The target is the MsrB domain of peptide methionine sulfoxide reductase MsrA/MsrB from Vibrio cholerae serotype O1.

Target sequence: DEQIRAKLTSLQYKVTQRDGTERPFDNEYWDNKEEGIYVDIVSGEPLFSSTDKYDSKTGWPSFTQPLNSSYIVTKDDNSLFYTRTEVRSRFADSHLGHVFNDGPAPTGLRYCMNSAAMRFIPK

Starting antibody Fv, numbered sequentially along each chain: VH: QVQLVQSGAEVKKPGASVKVSCKAFGYNFTYHGIHWVRQAPGQGLEWVGWIYPYDGETNYAQKFQGRVTMTRDTSISTAYMELSRLRSDDTAVYYCARANFFLIMMDIWGQGTMVTVSS VL: DIQMTQSPSSVSASVGDRVTIACRASESVDDYLNWYQQRPGKAPQLLIYAADALQSGVPSRFSGSGSGTDFTLTINSLQPEDFATYYCQQLKSIPLTFGGGTKLEIK

In silico complex, binder last:
């Protein structure tokens, strides 16, 4: 925990370790159009590909599916007045965001992610 | 511009129904819920319920259960709240507000619709 | 239902003063607590979400703190345009409930 805190900015720590959420339209990757992959900011595990990224117009980076589902863990979030599905990285156990069932075909999924939980690696 | 624009003021008699509309501009209507909140003259704010426009799922405060119906028309980005069997204590300004399910907040509010119930 | 108790119900203060408004929940709402400003005749406007996060466009003299059951809205260096009624709101569970409001009057 001390090593993680030392490696991350305040925002990165708040998001990944304290389940925080970034501001819409004011985060690093919401409008990133470059080709590449998004990896976990703590562990470097691969999470999403630019080929699955789309403009949801919500102000956060959004993906239709993970690069490899083995690096993604989902958990029911029934602590609120409606059920959400939290998305975490498998090995770092970083909070990444939430996935919704209102996404585009063919997956029908919208992975709504915090930029601060990820690092972009261009191709 | 992101905004919510509501229908105009209504005057109703007890026992009647009212249907208030809330039209969304500037964002993807189906990705955000719509809350309805009312405020009686000189009083505080009271939550009525919400609707998720994507699939039409609703939740109502228990005191309105059986009297309120929330619907939407995604083709025109409009949410509706209908309140039936009106009583004088339903006199209030009714607001719609956009839900942000990711941040859990009501970030954009409509201008309000005054509903007056009088005999 | 989660009851939200605001205090004080009204406060009178001078320009430049620091004002604090308290909000207490009858059970934990974690950080699912928002603050709103409502000017006379207008819709409420979001000031603070998640207990301490400042909404875009809100002046930095506003701040929120607290978690669980006890929350505070602070206005540093009060300005004339801050005349309004302030509401807290929990978003943890339905029915979503608001505090009774605090009317801020500028001397």
């Amino acid at each position: 925990d001390e090593q993680i805190r030392a490696k991350l900015t305040s925002l990165q720590y708040k998001v990944t370790q304290r389940d925080g959420t970034e501001r819409p339209f004011d985060n690093e990757y919401w409008d990133n159009k470059e080709e590449g992959i998004y990896v976990d900011i703590v562990s470097g595990e691969p999470l999403f590909s630019s080929t699955d990224k789309y403009d949801s117009k919500t102000g956060w980076p959004s993906f239709t599916q993970p690069l490899n589902s083995s690096y993604i863990v989902t958990k029911d979030d029934n602590s609120l007045f409606y059920t959400r599905t939290e998305v975490r990285s498998r090995f770092a156990d970083s909070h990444l965001g939430h996935v919704f069932n209102d996404g585009p075909a063919p997956t029908g999924l919208r992975y709504c992610m915090n930029s601060a939980a990820m690092r972009f690696i261009p191709k | 511009q992101v905004q919510l624009v509501q229908s105009g003021a209504e005057v109703k008699k007890p026992g009647a129904s009212v249907k208030v509309s809330c039209k969304a501009f500037g964002y993807n209507f189906t990705y955000h819920g719509i809350h309805w909140v009312r405020q009686a003259p000189g009083q505080g704010l009271e939550w009525v319920g919400w609707i998720y426009p994507y699939d039409g799922e609703t939740n109502y405060a228990q005191k309105f259960q059986g009297r309120v119906t929330m619907t939407r028309d995604t083709s025109i980005s409009t949410a509706y709240m209908e309140l039936s069997r009106l009583r004088s204590d339903d006199t209030a300004v009714y607001y719609c507000a956009r839900a942000n399910f990711f941040l859990i907040m009501m970030d954009i509010w409509g201008q309000g619709t005054m509903v007056t119930v009088s005999s | 239902d989660i009851q939200m108790t605001q205090s004080p119900s009204s406060v009178s203060a001078s320009v430049g003063d620091r004002v604090t408004i308290a909000c207490r929940a009858s059970e934990s709402v974690d950080d699912y607590l928002n603050w709103y400003q409502q000017r006379p005749g207008k819709a409420p406007q979001l000031l603070i979400y998640a207990a301490d996060a400042l909404q875009s466009g809100v002046p930095s003299r506003f701040s929120g703190s607290g978690s669980g059951t006890d929350f505070t809205l602070t206005i540093n260096s009060l300005q004339p345009e801050d005349f309004a009624t302030y509401y807290c709101q929990q978003l943890k569970s339905i029915p979503l409930t608001f505090g009774g409001g605090t009317k801020l009057e500028i001397k």

Every structure and binding outcome here is a computed prediction, not a measurement.

## Design 1: VL Ser56Glu

VL Ser56, in CDR-L2, only grazes target Arg23. What does a negatively charged glutamate do here?

Result: The edit is predicted to be strongly deleterious, leaving no reliable binding pose. The faint original contact does not explain why. The starting antibody remains the working design.

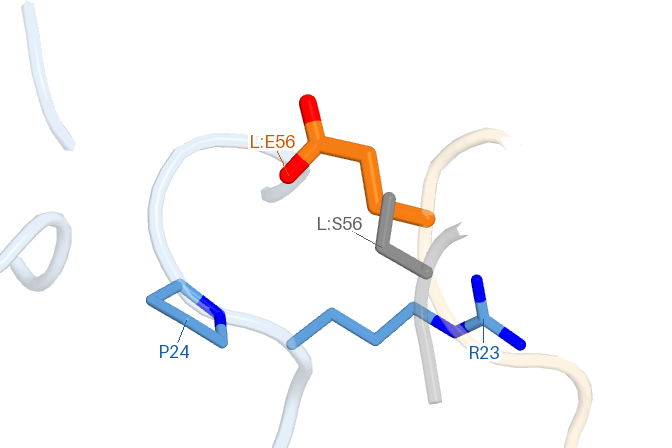
VL Ser56Glu near target Arg23 and Pro24, with the old side chain gray, the new one orange and target residues blue. The close-ups each come from a single predicted structure, whose polar contacts are dashed; the text goes by what most predictions agree on, which may be fewer bonds.

## Design 2: VH Tyr31His

VH Tyr31, in CDR-H1, rests against target Ser56, Thr58, Asp102 and Arg110. How does histidine compare?

Result: The prediction is strongly deleterious, and the antibody cannot be placed with confidence. A smaller, more polar ring may fail to span these residues.

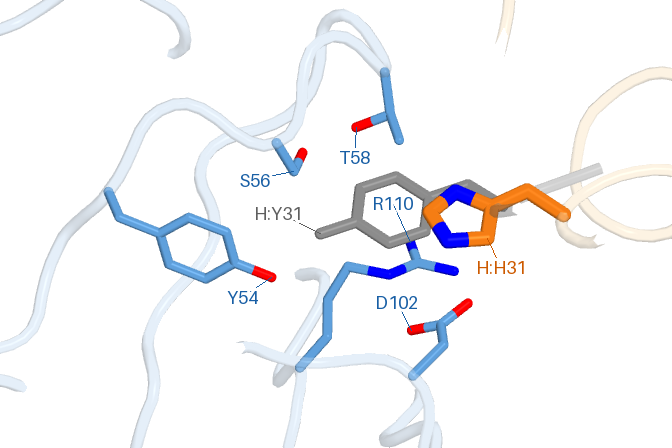
VH Tyr31His with target Tyr54, Ser56, Thr58, Asp102 and Arg110.

## Design 3: VL Leu96Trp

VL Leu96, in CDR-L3, touches target Phe81. What happens with tryptophan in its place?

Result: Tryptophan is predicted to be strongly deleterious. No dependable pose emerges, perhaps because the double ring crowds the space that receives target Phe81.

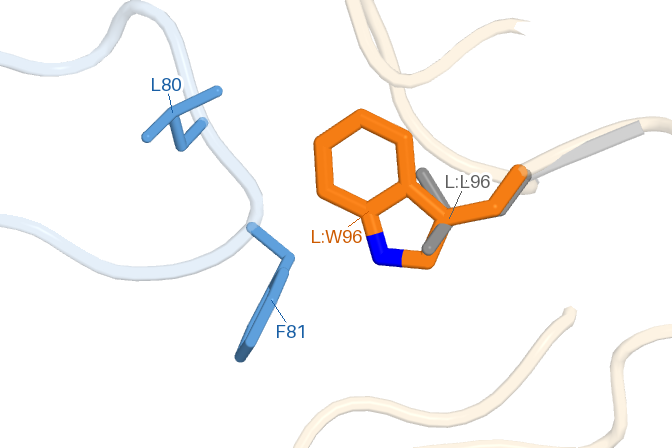
VL Leu96Trp near target Leu80 and Phe81, with the old binder overlaid on the new pose.

## Design 4: VL Lys92Ser

VL Lys92, in CDR-L3, shares a backbone-to-backbone hydrogen bond with target Phe81. Does shortening it to serine matter?

Result: A strongly deleterious effect is predicted, with no trustworthy pose. Serine has the same backbone groups, so that bond alone cannot explain the loss.

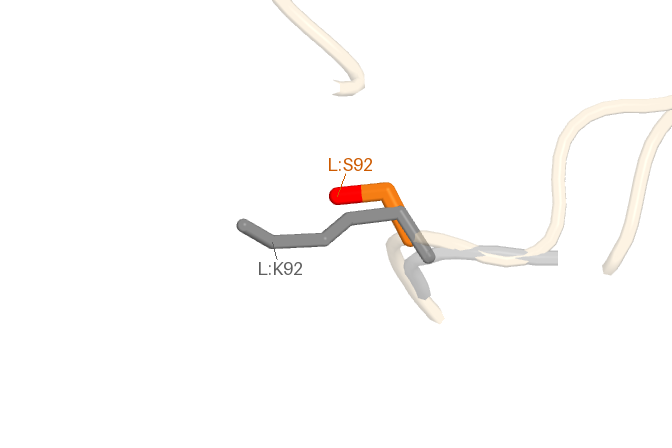
VL Lys92Ser, with the old binder overlaid on the new pose.

## Design 5: VH Tyr31Leu

How does leucine fare at VH Tyr31, against target Ser56, Thr58, Asp102 and Arg110?

Result: Leucine is predicted to be deleterious, and the pose is uncertain. Together with histidine, it suggests that neither hydrophobicity nor a small ring replaces tyrosine's broad face and hydroxyl.

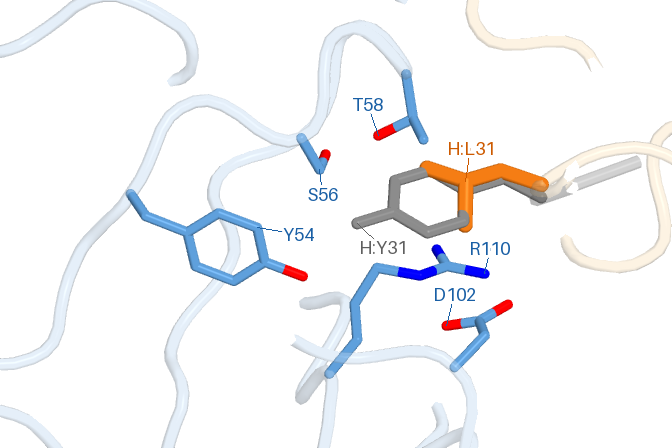
VH Tyr31Leu with target Tyr54, Ser56, Thr58, Asp102 and Arg110.

## Design 6: VH Tyr54Phe

VH Tyr54, in CDR-H2, lies against target Asn101 and Asp102 and hydrogen-bonds to the former's backbone. What follows when phenylalanine removes the hydroxyl?

Result: The edit is predicted to be beneficial and enters the working design. The ring keeps both packing partners without the hydrogen bond, which may not have repaid the cost of stripping water from the hydroxyl.

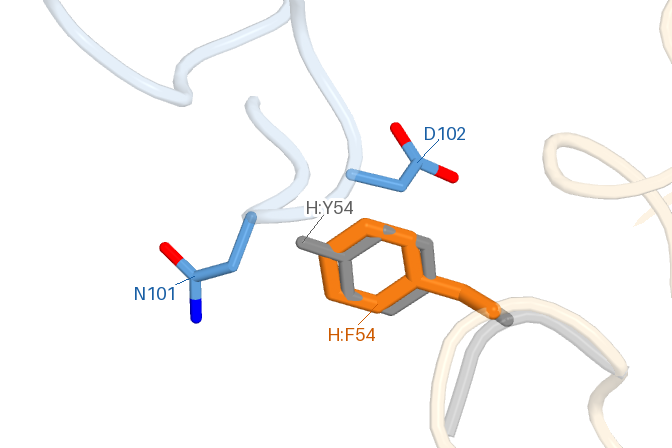
VH Tyr54Phe beside target Asn101 and Asp102.

## Design 7: VH Tyr52His

VH Tyr52, also in CDR-H2, touches and hydrogen-bonds to target Asp102. What does histidine make of this position?

Result: It is predicted to be slightly deleterious, so tyrosine stays. Histidine only brushes target Tyr82 and Asp102, probably lacking the reach for the bond. Elsewhere, VH Phe101 trades target Phe100 for Phe81.

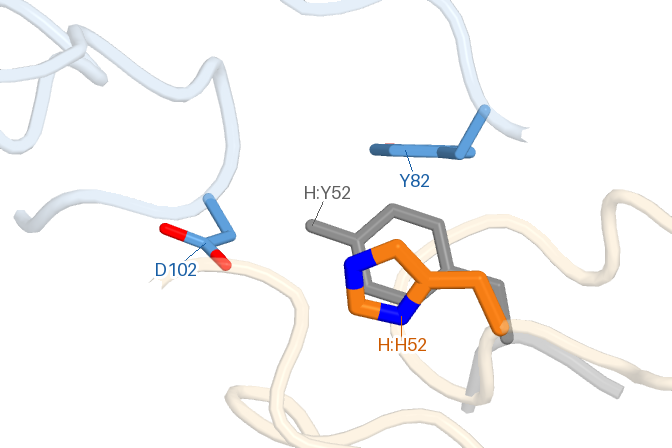
VH Tyr52His near target Tyr82 and Asp102.

## Design 8: VH Phe54His and Phe101Val

VH Phe54 meets target Asn101 and Asp102. In CDR-H3, VH Phe101 touches target Phe100, and its backbone hydrogen-bonds to target Arg84. What if they become histidine and valine, respectively?

Result: The pair is predicted to be strongly deleterious and yields no credible pose. Lost hydrophobic packing is a plausible cause, but neither edit can be blamed individually.

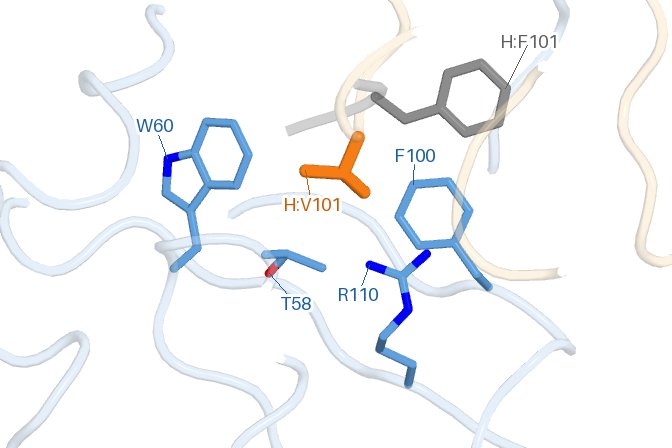
VH Phe101Val near target Thr58, Trp60, Phe100 and Arg110, with the old binder overlaid on the new pose.

## Design 9: VL Tyr32Ser

VL Tyr32, in CDR-L1, hydrogen-bonds to target Ser79 and leans on target Leu80. How does serine, another hydroxyl bearer, compare?

Result: Serine is predicted to be strongly deleterious, leaving the pose unresolved. It probably falls short of both partners.

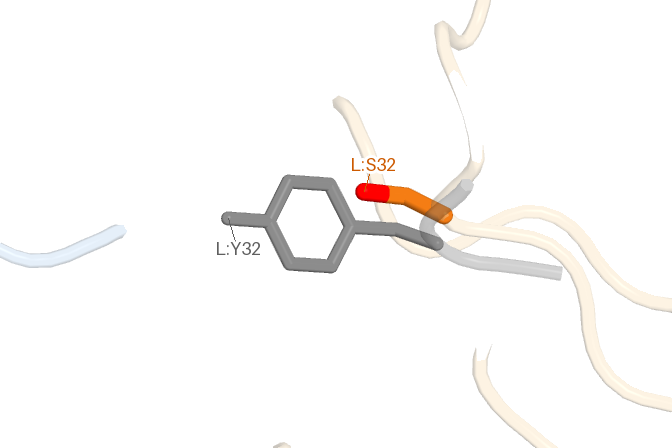
VL Tyr32Ser, with the old binder overlaid on the new pose.

## Design 10: VL Leu96Val

What happens if VL Leu96, next to target Phe81, shrinks to valine?

Result: The prediction is deleterious. Valine makes no lasting target contact, and CDR-H3 loses contacts with target Pro24, Trp60 and Arg84, although VH Glu57 now reaches target Tyr82. With larger and smaller replacements both disfavored, leucine appears well sized.

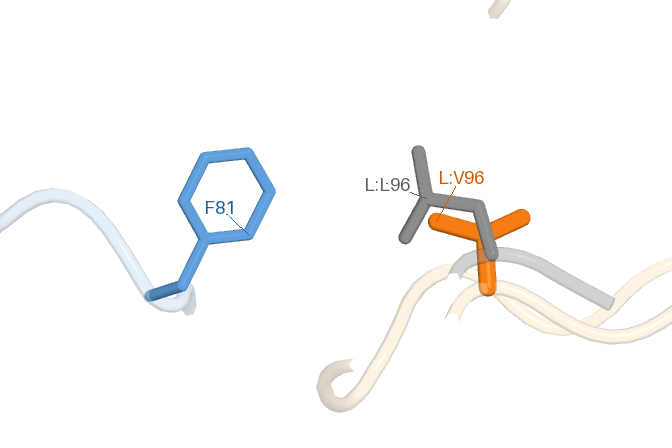
VL Leu96Val beside target Phe81.

## Design 11: VH Phe102Met

VH Phe102, in CDR-H3, sits among target Thr21, Trp60, Gly97, His98, Phe100, Cys112 and Asn114, its backbone hydrogen-bonded to target Arg84. How does methionine fare in this pocket?

Result: Methionine is predicted to be strongly beneficial and joins the working design. It keeps most of the packing, but gives up target Gly97 and Asn114 and the hydrogen bond. Its flexible thioether may fit more comfortably than a rigid ring, which is plausible for an enzyme that acts on oxidized methionine.

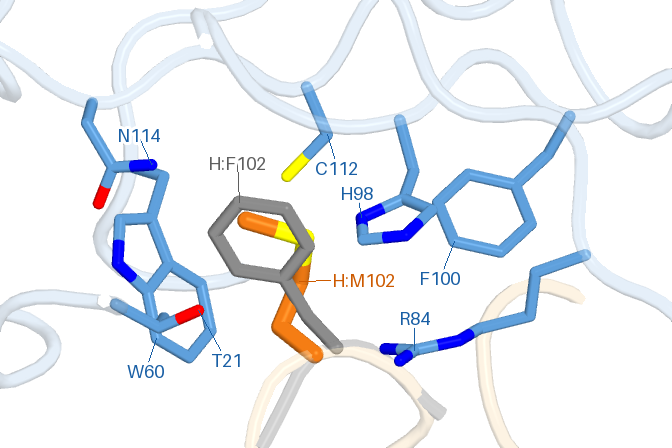
VH Phe102Met among target Thr21, Trp60, Arg84, His98, Phe100, Cys112 and Asn114.

## Design 12: VL Lys92Glu

VL Lys92 still pairs its backbone with that of target Phe81. What does reversing its charge with glutamate do?

Result: A slightly deleterious effect is predicted, and lysine stays. Glutamate loses the bond and only skims target Ser79, Leu80 and Phe81, while CDR-H3 gains backbone hydrogen bonds to target Tyr82 and Arg84. Length may matter more than charge, though serine was tried in an earlier working design.

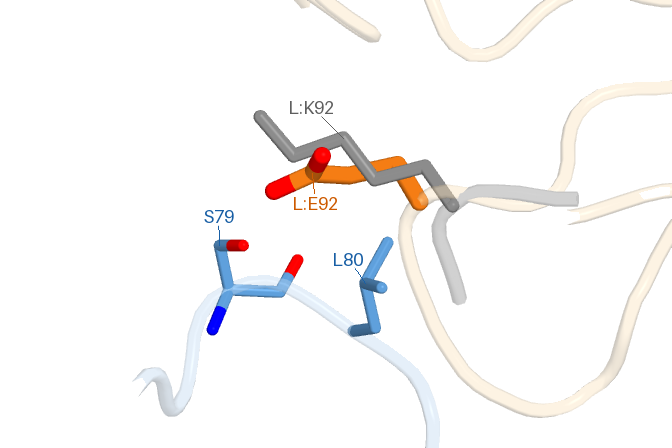
VL Lys92Glu near target Ser79 and Leu80.

## Design 13: VH Tyr31His and Met102Gly

VH Tyr31 now hydrogen-bonds to target Tyr54 and, through its backbone, to target Arg110, alongside its earlier packing. VH Met102 occupies the pocket by target Trp60 and Cys112. What if they become histidine and glycine, respectively?

Result: Together they are predicted to be strongly deleterious, with no reliable pose. Glycine presumably empties the pocket, but the histidine edit is strongly disfavored alone, so glycine's share is unknown.

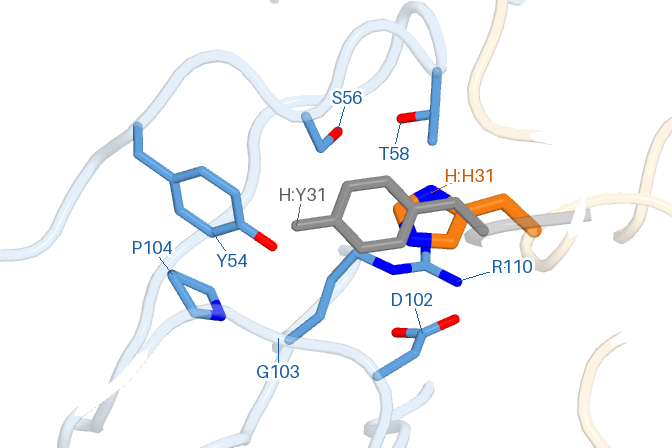
VH Tyr31His with target Tyr54, Ser56, Thr58, Asp102, Gly103, Pro104 and Arg110.

## Design 14: VH Ile104Trp

VH Ile104, in CDR-H3, contacts target Leu80. What comes of a much larger tryptophan?

Result: The edit is predicted to be slightly deleterious and is set aside. Tryptophan adds target Phe81, Tyr82 and Arg84, but hydrogen bonds from VL Tyr32 to target Ser79 and from VL Lys92 to target Phe81 disappear. Its bulk may nudge this target loop away from VL.

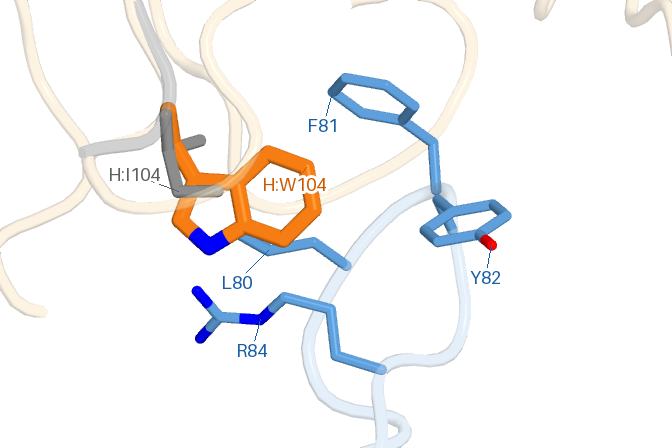
VH Ile104Trp with target Leu80, Phe81, Tyr82 and Arg84.

## Design 15: VH Ala99Phe and VL Ile94Leu

VH Ala99, in CDR-H3, has no consistent target contact, while VL Ile94, in CDR-L3, touches target Phe81. What do phenylalanine and leucine, respectively, change?

Result: The pair is predicted to be beneficial, and the working design takes both. Each new side chain meets target Phe81, and VH Ile104 gains contact with target Arg84. A snugger enclosure of the target's ring may be responsible, though the edits' contributions cannot be separated.

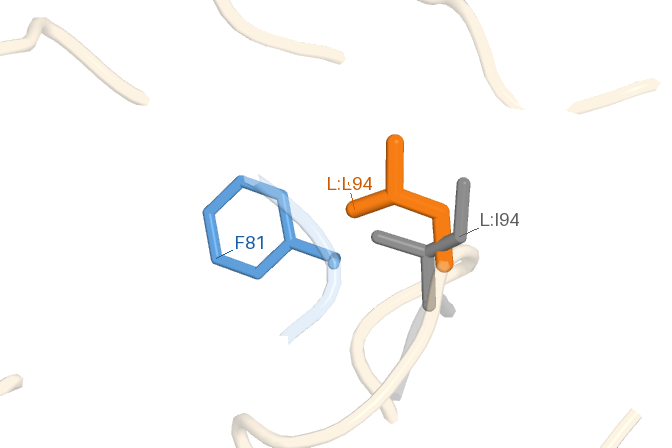
VL Ile94Leu beside target Phe81.

## Design 16: VH Asn100Val

VH Asn100, in CDR-H3, lies against target Trp60. Does nonpolar valine make a difference?

Result: Valine is predicted to be neutral and is not adopted. It keeps that contact, suggesting the amide is dispensable, while VH Met102 gains a backbone hydrogen bond to target Thr21.

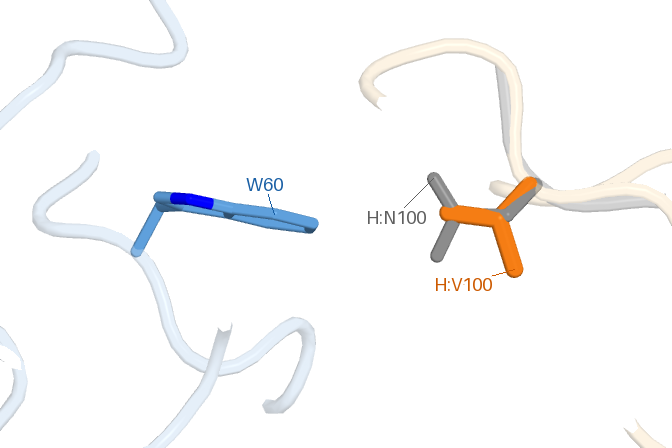
VH Asn100Val beside target Trp60.

## Design 17: VH Leu103Val

VH Leu103, in CDR-H3, covers target Thr21, Pro24 and Trp60. How does the shorter valine compare?

Result: The prediction is neutral, so leucine stays. Valine loses target Pro24, while VH Met102 exchanges target His98 and Phe100 for Met113. The loop seems to tolerate some repacking.

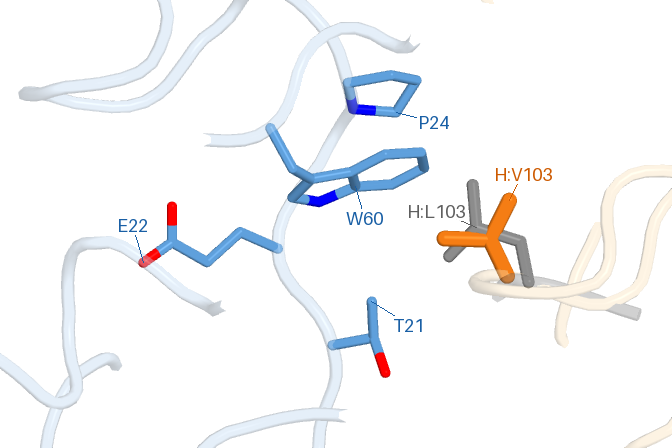
VH Leu103Val near target Thr21, Glu22, Pro24 and Trp60.

## What this target wants

The best design carries VH Tyr54Phe, Ala99Phe and Phe102Met with VL Ile94Leu, a set predicted to be strongly beneficial relative to the start.

Final sequence: VH: QVQLVQSGAEVKKPGASVKVSCKAFGYNFTYHGIHWVRQAPGQGLEWVGWIYPFDGETNYAQKFQGRVTMTRDTSISTAYMELSRLRSDDTAVYYCARFNFMLIMMDIWGQGTMVTVSS VL: DIQMTQSPSSVSASVGDRVTIACRASESVDDYLNWYQQRPGKAPQLLIYAADALQSGVPSRFSGSGSGTDFTLTINSLQPEDFATYYCQQLKSLPLTFGGGTKLEIK

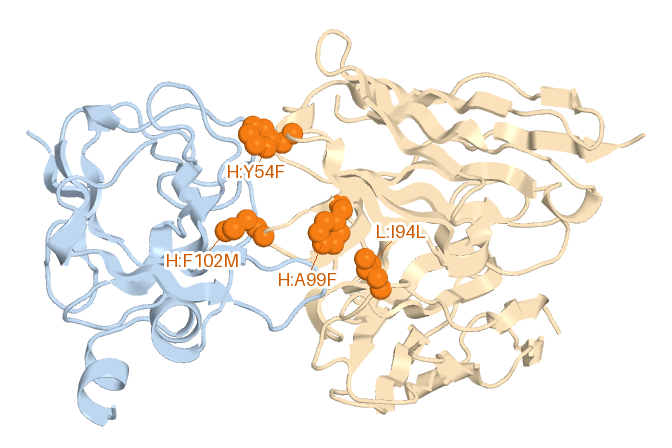
The final complex, with the target pale blue, the binder pale orange and side chains that differ from the start as orange spheres.

The predictions favor methionine at VH 102, reaching between target Thr21 and Trp60 and the strand residues His98, Phe100 and Cys112. They also favor a closely fitted, largely hydrophobic cradle for target Phe81, formed by VH His35, Trp50 and Phe99 with VL Leu94 and Leu96.

Around these sites, they prefer tyrosines at VH 31, VH 52 and VL 32, where packing combines with hydrogen bonding, along with phenylalanine at VH 54 and lysine at VL 92. VH Phe101 seems worth keeping, though it is never edited alone, while VH 100 and 103 each tolerate valine.

The predictions argue against shrinking those tyrosines, resizing VL Leu96, or placing serine at VL 92 or glutamate at VL 56, and mildly against tryptophan at VH 104. Fit appears to count for more than added contacts.